Designing an antibody Fv against a Paracoccaceae bacterium Lrp/AsnC ligand binding domain-containing protein

Target sequence: MHCVFVQFRCTPGRTYEVATAIYDREIVSELFSTSGEWDLIAKVYVPDGADIGHYLSENLFDVPGISRTLTTMTFKAF

Starting heavy (HC) and light (LC) chains, each numbered sequentially: VH: QVQLQQSRAELARPGASVKMSCKASGYDFNQSTIQWVKQRPGQALEWIGYILIVFDTTKNNQKFKDKATLTADKSSSTAYMQLSSLTSDDSAVYYCARHNPLGSYWGQGTTLTVSS VL: DIVLTQSPAILSVTPGDSVSLSCRASQSVRNFFHWYQQRSHESPRLLITYAKYSMSGIPSRFSGNGSGTDFTLNINSVETEDFGMYFCQQTLDGIATFGGGTKLEIK

The predicted pose of the binder on its target:
Amino acid sequence: MHCVFVQFRCTPGRTYEVATAIYDREIVSELFSTSGEWDLIAKVYVPDGADIGHYLSENLFDVPGISRTLTTMTFKAF
Amino acid sequence: QVQLQQSRAELARPGASVKMSCKASGYDFNQSTIQWVKQRPGQALEWIGYILIVFDTTKNNQKFKDKATLTADKSSSTAYMQLSSLTSDDSAVYYCARHNPLGSYWGQGTTLTVSS
Amino acid sequence: DIVLTQSPAILSVTPGDSVSLSCRASQSVRNFFHWYQQRSHESPRLLITYAKYSMSGIPSRFSGNGSGTDFTLNINSVETEDFGMYFCQQTLDGIATFGGGTKLEIK
Repeated sequence: MHCVFVQFRCTPGRTYEVATAIYDREIVSELFSTSGEWDLIAKVYVPDGADIGHYLSENLFDVPGISRTLTTMTFKAF
Repeated sequence: QVQLQQSRAELARPGASVKMSCKASGYDFNQSTIQWVKQRPGQALEWIGYILIVFDTTKNNQKFKDKATLTADKSSSTAYMQLSSLTSDDSAVYYCARHNPLGSYWGQGTTLTVSS
Repeated sequence: DIVLTQSPAILSVTPGDSVSLSCRASQSVRNFFHWYQQRSHESPRLLITYAKYSMSGIPSRFSGNGSGTDFTLNINSVETEDFGMYFCQQTLDGIATFGGGTKLEIK
């Protein structure tokens, strides 16, 4: 499993709806609301050997109400 | 380590209600879902529903909409399922479960026997 | 409601055989589809998530494929620990259903 962080910008007024749909996918280990430019940040585990971009867009980014995403790759946990 | 500890076996009469518990430990209960699954002896798994703890919201299999009520107590990290208007068809093992990308965590099951 | 139909209901094999278990959905579930194993007197265990991705710690002899309505679990070179029940599950729109199961038993 490879850990990545995903930030989401949501359509105004749909953040809780989006958060619920993200939880339903059961691929996010932690999910927080955030201030500033982004509305949500998630800790996501991607299976080894998966194309990360394809995995996320197929299984997470199709949630209605997501307007933008930013994926931050990780290399090593300390 | 993540553990889900379910309440002990129940014996009930037809028409009664029972409330089972599922106590979580080893992770942040508030940022999770708890799913409930029924299995009669030698039978398939049946999904009852889930509760999303942080929002205290539920989704249920339509079959169980009037049978099962799912609740949680954040302060004790415990999820509950109440089964009402019991019949012999409700005799089964009931599991609670939590899934995330790192694994699938199941309670040991609670056996319910409904007999006249 | 989405119905999952598993076949065969029973699969009798000798250790070392390779087998395929089938699950068909009554309508498309896209890739929101998962495989579980349940050994005798144990809780279920998630093997494969999103049709083809193995969970951590699952032996490489297990693999999944398919999308939409037709899904397959493959077990290459069955080991004695693999005997038990196998259930498919769909989770489209956060509403789950399970298939009726396939029993993998020793011949």

Every structure and binding verdict here is predicted from a modelled interface, not measured.

1. Problem: Would you call HC N100D+P101L a gain or a loss for predicted binding? Solution: Seemingly a loss, so the starting design remains the parent sequence. Leu101 reaches the target's Met1, Pro47 and Tyr55 but gives up proline's contacts with Glu26 and Val28. Asp100 puts a negative charge near that same glutamate, which HC His99 stops touching, although HC Thr33 gains a hydrogen bond to it. Either substitution could be responsible.

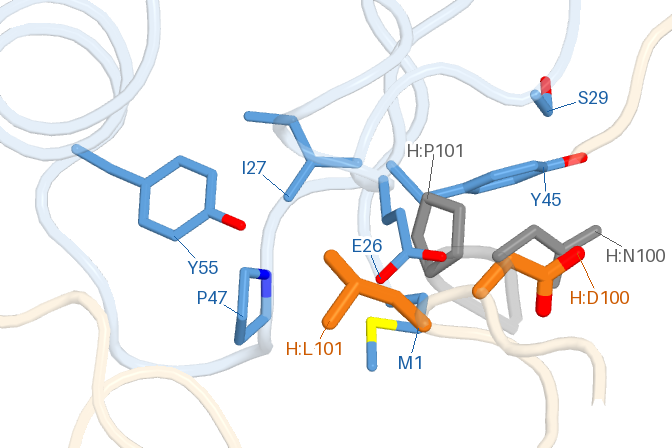
HC N100D+P101L near target Glu26, Ile27 and Tyr45, with old side chains gray, new ones orange and target residues blue. Each close-up shows one of several predicted models, with close polar atoms joined by dashes; only those that persist from model to model count as bonds in the text.

2. Problem: Compared with the parent sequence, does HC N100T with LC G94D improve predicted binding? Solution: No, it declines, and both are dropped. Thr100 only grazes the target's Glu26, as asparagine does, while Asp94 loses glycine's faint contact with target Asp24. Repulsion between the aspartates is plausible, but this variant cannot isolate it.

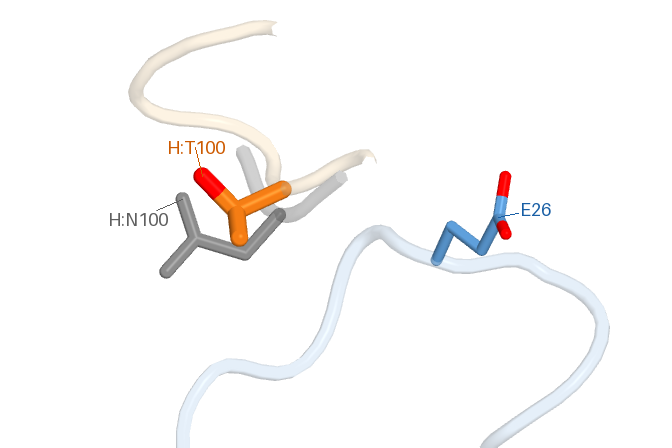
HC N100T beside target Glu26.

3. Problem: Say whether LC R30Y+Y53F hurts or helps modelled binding. Solution: It hurts badly and is discarded. In the parent sequence, Arg30 forms a salt bridge with the target's Asp62, and Tyr53 rests against Pro47, Ala50 and Tyr55. The variant removes a charge and a hydroxyl, but it cannot be placed reliably on the target, so contacts cannot tell us which matters.

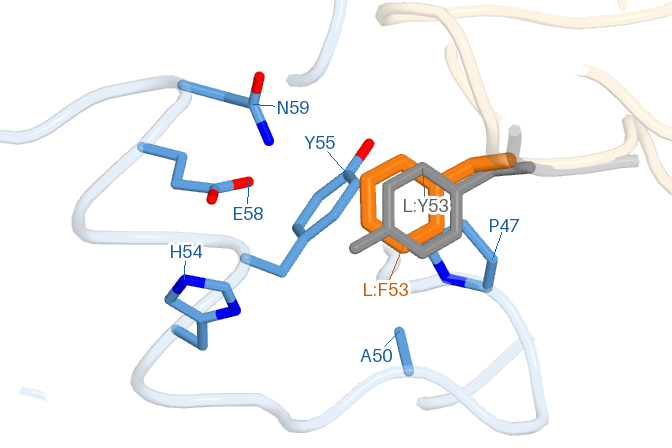
LC Y53F with target Pro47, Ala50 and Tyr55.

4. Problem: Comment on whether HC Q31Y favours or disfavours predicted binding. Solution: It disfavours binding, so glutamine stays. Both side chains lie against the target's Phe32, but only glutamine hydrogen-bonds to the backbone of Leu31. An aromatic ring apparently cannot make up for a well-placed amide.

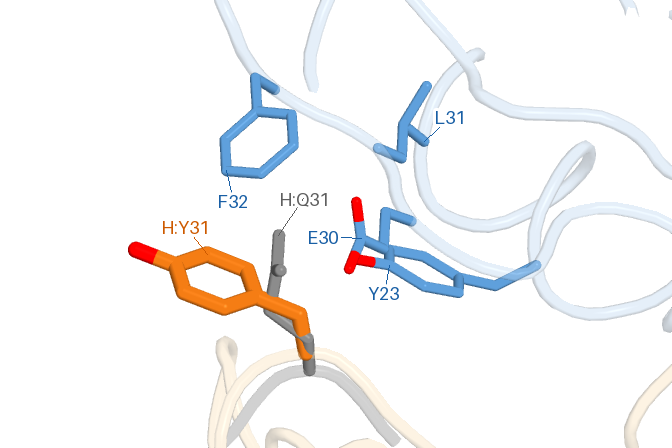
HC Q31Y near target Leu31 and Phe32.

5. Problem: In your view, is LC N31S a gain or a loss? Solution: Seemingly a wash in predicted binding, and the parent sequence stands. Asparagine hydrogen-bonds to the target's Glu58 and Asn59, whereas the shorter serine reaches only Asn59. The Glu58 contact therefore looks dispensable.

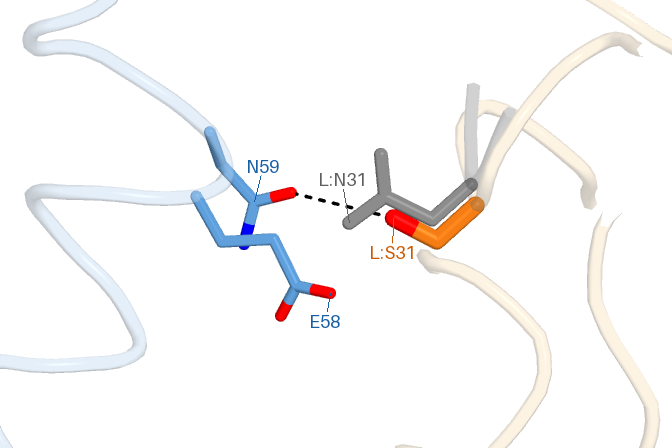
LC N31S beside target Glu58 and Asn59.

6. Problem: Does HC T33L bind better than the parent sequence in the model? Solution: Yes, and it becomes the new parent sequence. Threonine brushes only the target's Glu26, while leucine also brushes Tyr23 and Asp24. HC Phe55 gains target Thr20, and HC Pro101 loses Val28. The larger nonpolar side chain may fill spare room, though such light contacts explain little.

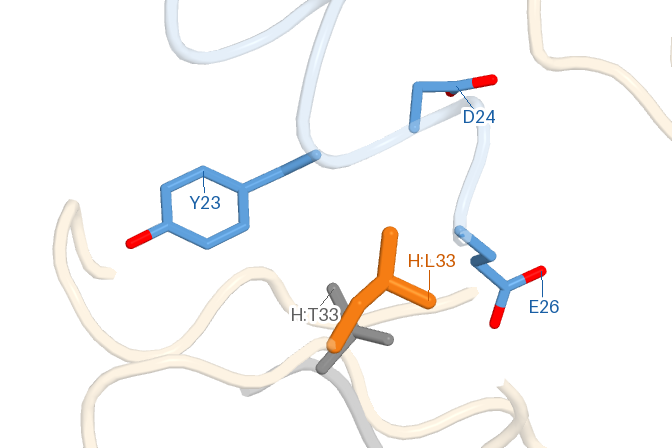
HC T33L among target Tyr23, Asp24 and Glu26.

7. Problem: Is HC L52M with LC G94Y expected to hurt or help binding? Solution: Neither, so the pair is left behind. Methionine covers the target's Thr20 and Tyr23, as leucine does. Tyr94 adds packing against target Ala21 and Asp24, and HC Phe55 reaches Tyr23, but HC Lys59 loses its salt bridge to Asp24. These changes may cancel.

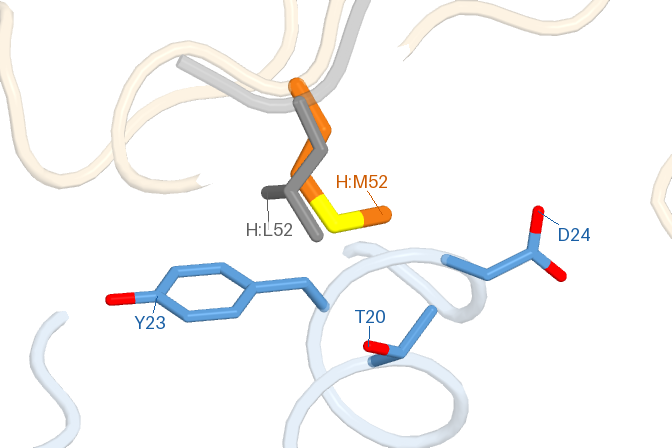
HC L52M against target Thr20 and Tyr23.

8. Problem: Does the model favour or disfavour HC F55K? Solution: It disfavours it, and phenylalanine is retained. The ring spans Tyr16, Ala19 and Thr20 on a target helix, whereas lysine holds only Tyr16. This largely nonpolar patch probably prefers a broad hydrophobic face to a thin, charged chain.

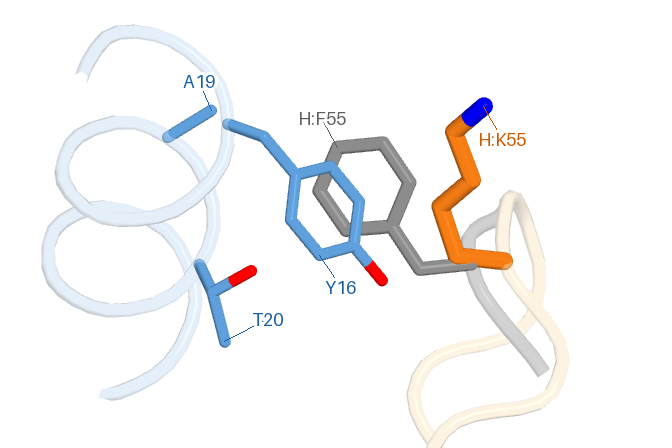
HC F55K by target Tyr16, Ala19 and Thr20.

9. Problem: Would you expect a binding gain or loss from HC V54I? Solution: The prediction is a wash, so valine stays. Both branched side chains sit against the target's Tyr23, and the extra carbon finds no new partner.

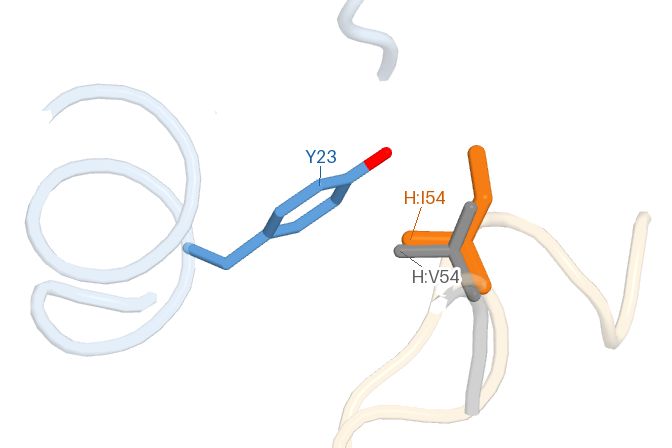
HC V54I against target Tyr23.

10. Problem: Does HC P101I with LC F32T improve computed binding? Solution: No, it falls, and the parent sequence is kept. Ile101 holds the target's Ile27 and adds Met1, Tyr45, Pro47 and a backbone hydrogen bond with Glu26. However, Thr32 loses phenylalanine's contact with target Arg25, and LC Arg30 sits near that like charge. HC Phe55 and His99 also shed contacts. Losses elsewhere may outweigh the new packing, or proline's rigidity may matter.

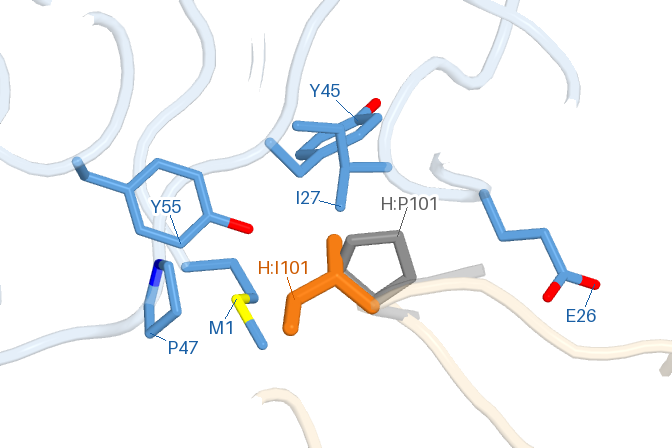
HC P101I near target Met1, Glu26, Ile27, Tyr45 and Pro47.

11. Problem: Say whether HC Q35L with LC N31G hurts or helps predicted binding. Solution: It hurts, and neither is kept. Leucine cannot reproduce glutamine's hydrogen bond to the target's Glu26, and glycine abandons Glu58 and Asn59. Serine's showing at LC position 31 suggests that a small polar group suffices there, but the cost cannot be divided between these substitutions.

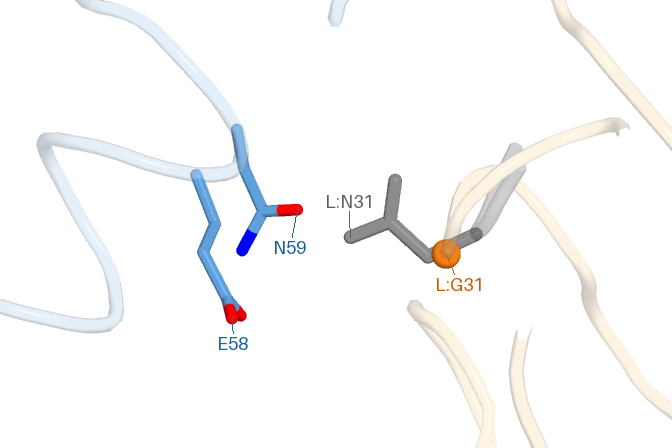
LC N31G beside target Glu58 and Asn59.

12. Problem: Comment on whether HC H99N+L102P favours or disfavours modelled binding. Solution: It favours binding, and both enter the parent sequence. Each residue actually touches less: Asn99 only skims the target's Glu26, and Pro102 keeps Tyr45 but releases Met1. Their neighbours gain, as HC Asn100 hydrogen-bonds to the backbone of target Val28 and HC Pro101 presses on Glu26, though LC Asn31 loses packing with Glu58. Together the substitutions may shape CDR-H3 for a closer fit.

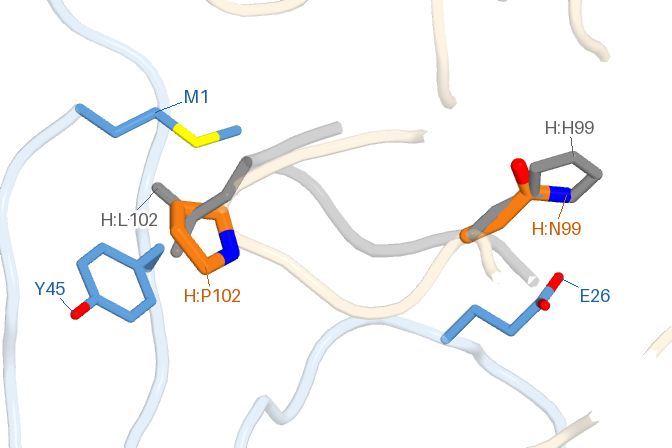
HC H99N+L102P near target Met1, Glu26 and Tyr45.

13. Problem: Is HC T57V a gain or a loss, in your view? Solution: Seemingly neither for predicted binding, so threonine remains. Neither residue touches the target consistently, which probably makes swapping a hydroxyl for a methyl unimportant. HC Phe55 picks up target Tyr23 without evident benefit.

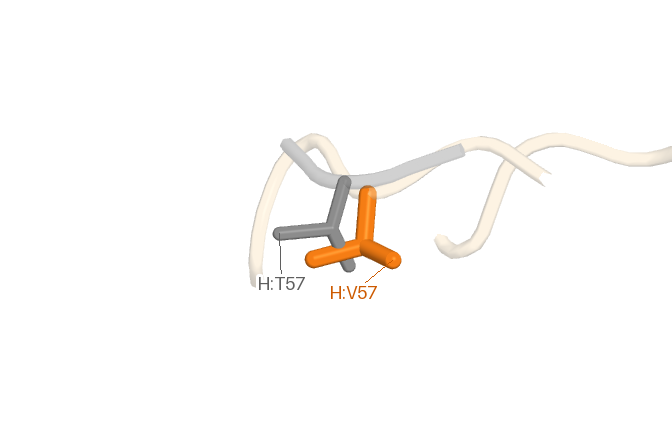
HC T57V, with no target residue close enough to draw.

14. Problem: Against the parent sequence, does HC L33I+P102G improve expected binding? Solution: No, it weakens, and both are set aside. Ile33 settles against the target's Tyr23, but Gly102 leaves Tyr45 and merely grazes Met1. HC Asn100 loses its bond to target Val28, HC Pro101 loses Glu26 and Tyr45, and LC Arg30 nears target Arg25. Glycine may loosen the loop, although isoleucine could share the blame.

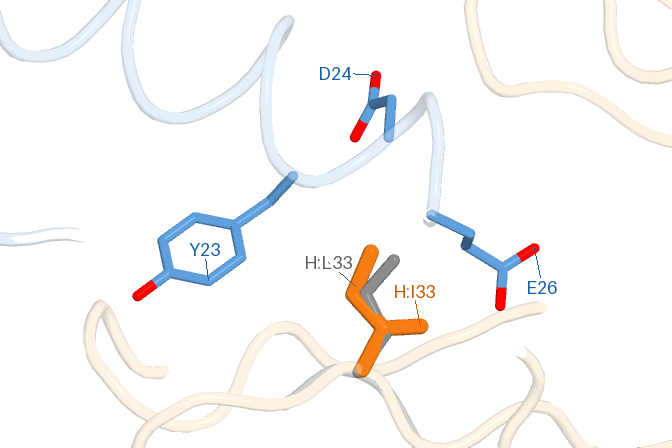
HC L33I among target Tyr23, Asp24 and Glu26.

15. Problem: Does HC D28T+F29S hurt or help binding in the model? Solution: It helps, giving a new parent sequence. Neither original residue touches the target steadily, nor does Ser29, but Thr28 lies against target Glu30. HC Tyr27 now packs against and hydrogen-bonds to that glutamate, and HC Gln31 reaches target Tyr23. Removing a negative charge may let CDR-H1 approach, while losing the bulky phenylalanine may reshape it.

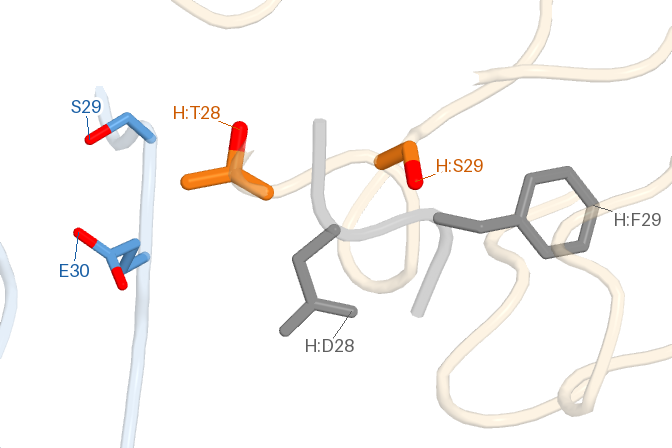
HC D28T+F29S near target Ser29 and Glu30.

16. Problem: Does HC N100D alone favour or disfavour predicted binding? Solution: It disfavours binding, so asparagine stays. Asn100 nestles against the target's Glu26, whereas aspartate only skims Glu26, Val28 and Ser29. HC Gln31 also loses target Glu30, and HC Pro101 loses Val28. The neutral amide seems to suit this spot, and a carboxylate may be repelled by Glu26.

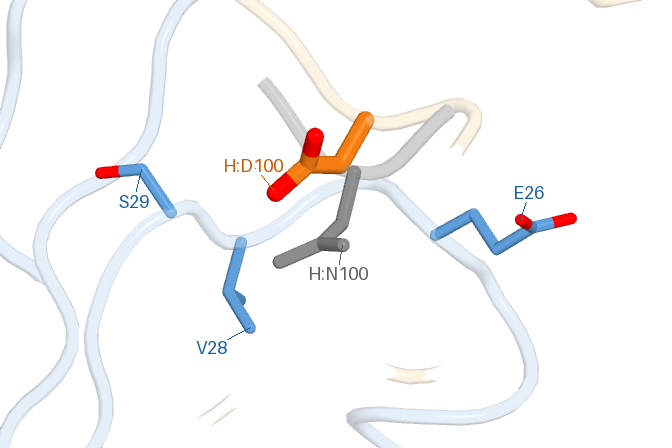
HC N100D near target Glu26, Val28 and Ser29.

The best design is variant 15, carrying HC D28T+F29S+T33L+H99N+L102P and an unchanged LC. Its interface is confidently modelled, and its predicted binding is far better than that of the starting design.

Final sequences: VH: QVQLQQSRAELARPGASVKMSCKASGYTSNQSLIQWVKQRPGQALEWIGYILIVFDTTKNNQKFKDKATLTADKSSSTAYMQLSSLTSDDSAVYYCARNNPPGSYWGQGTTLTVSS VL: DIVLTQSPAILSVTPGDSVSLSCRASQSVRNFFHWYQQRSHESPRLLITYAKYSMSGIPSRFSGNGSGTDFTLNINSVETEDFGMYFCQQTLDGIATFGGGTKLEIK

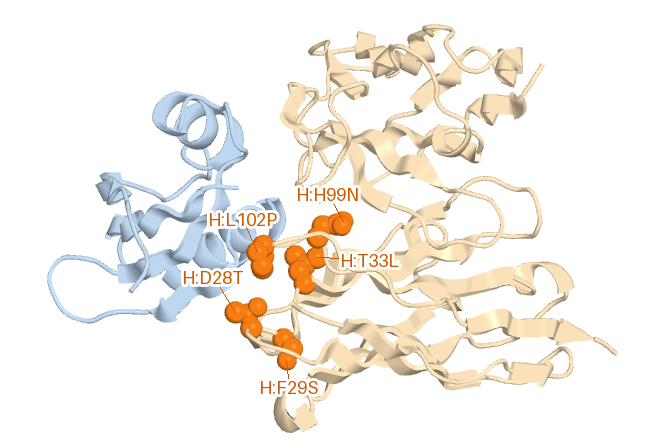
The final complex, with the target pale blue, the binder pale orange and side chains that differ from the start as orange spheres.

What does this target want? The predictions favour hydrophobic cover for its helix from Tyr16 to Tyr23: phenylalanine at HC position 55, aliphatic side chains at 52 and 54, and leucine nearby at 33. Its acidic residues take polar or positive partners, with HC Tyr50 and Lys59 at Asp24, HC Gln35, Asn99 and Asn100 at Glu26, HC Tyr27 and Thr28 at Glu30, and LC Arg30 at Asp62. HC Gln31 supplies an amide for the backbone of target Leu31, and HC Pro101 and Pro102 fit against target Tyr45. LC Phe32, Tyr50 and Tyr53 lay aromatic rings on the surface from target Arg25 to Tyr55, while LC position 31 accepts asparagine or serine.

The predictions argue most directly against aspartate at HC position 100, lysine at 55 and tyrosine at 31. Paired substitutions also suggest avoiding glycine at HC position 102, the loss of hydrogen-bonding or aromatic partners, and especially replacing LC Arg30 and Tyr53 together.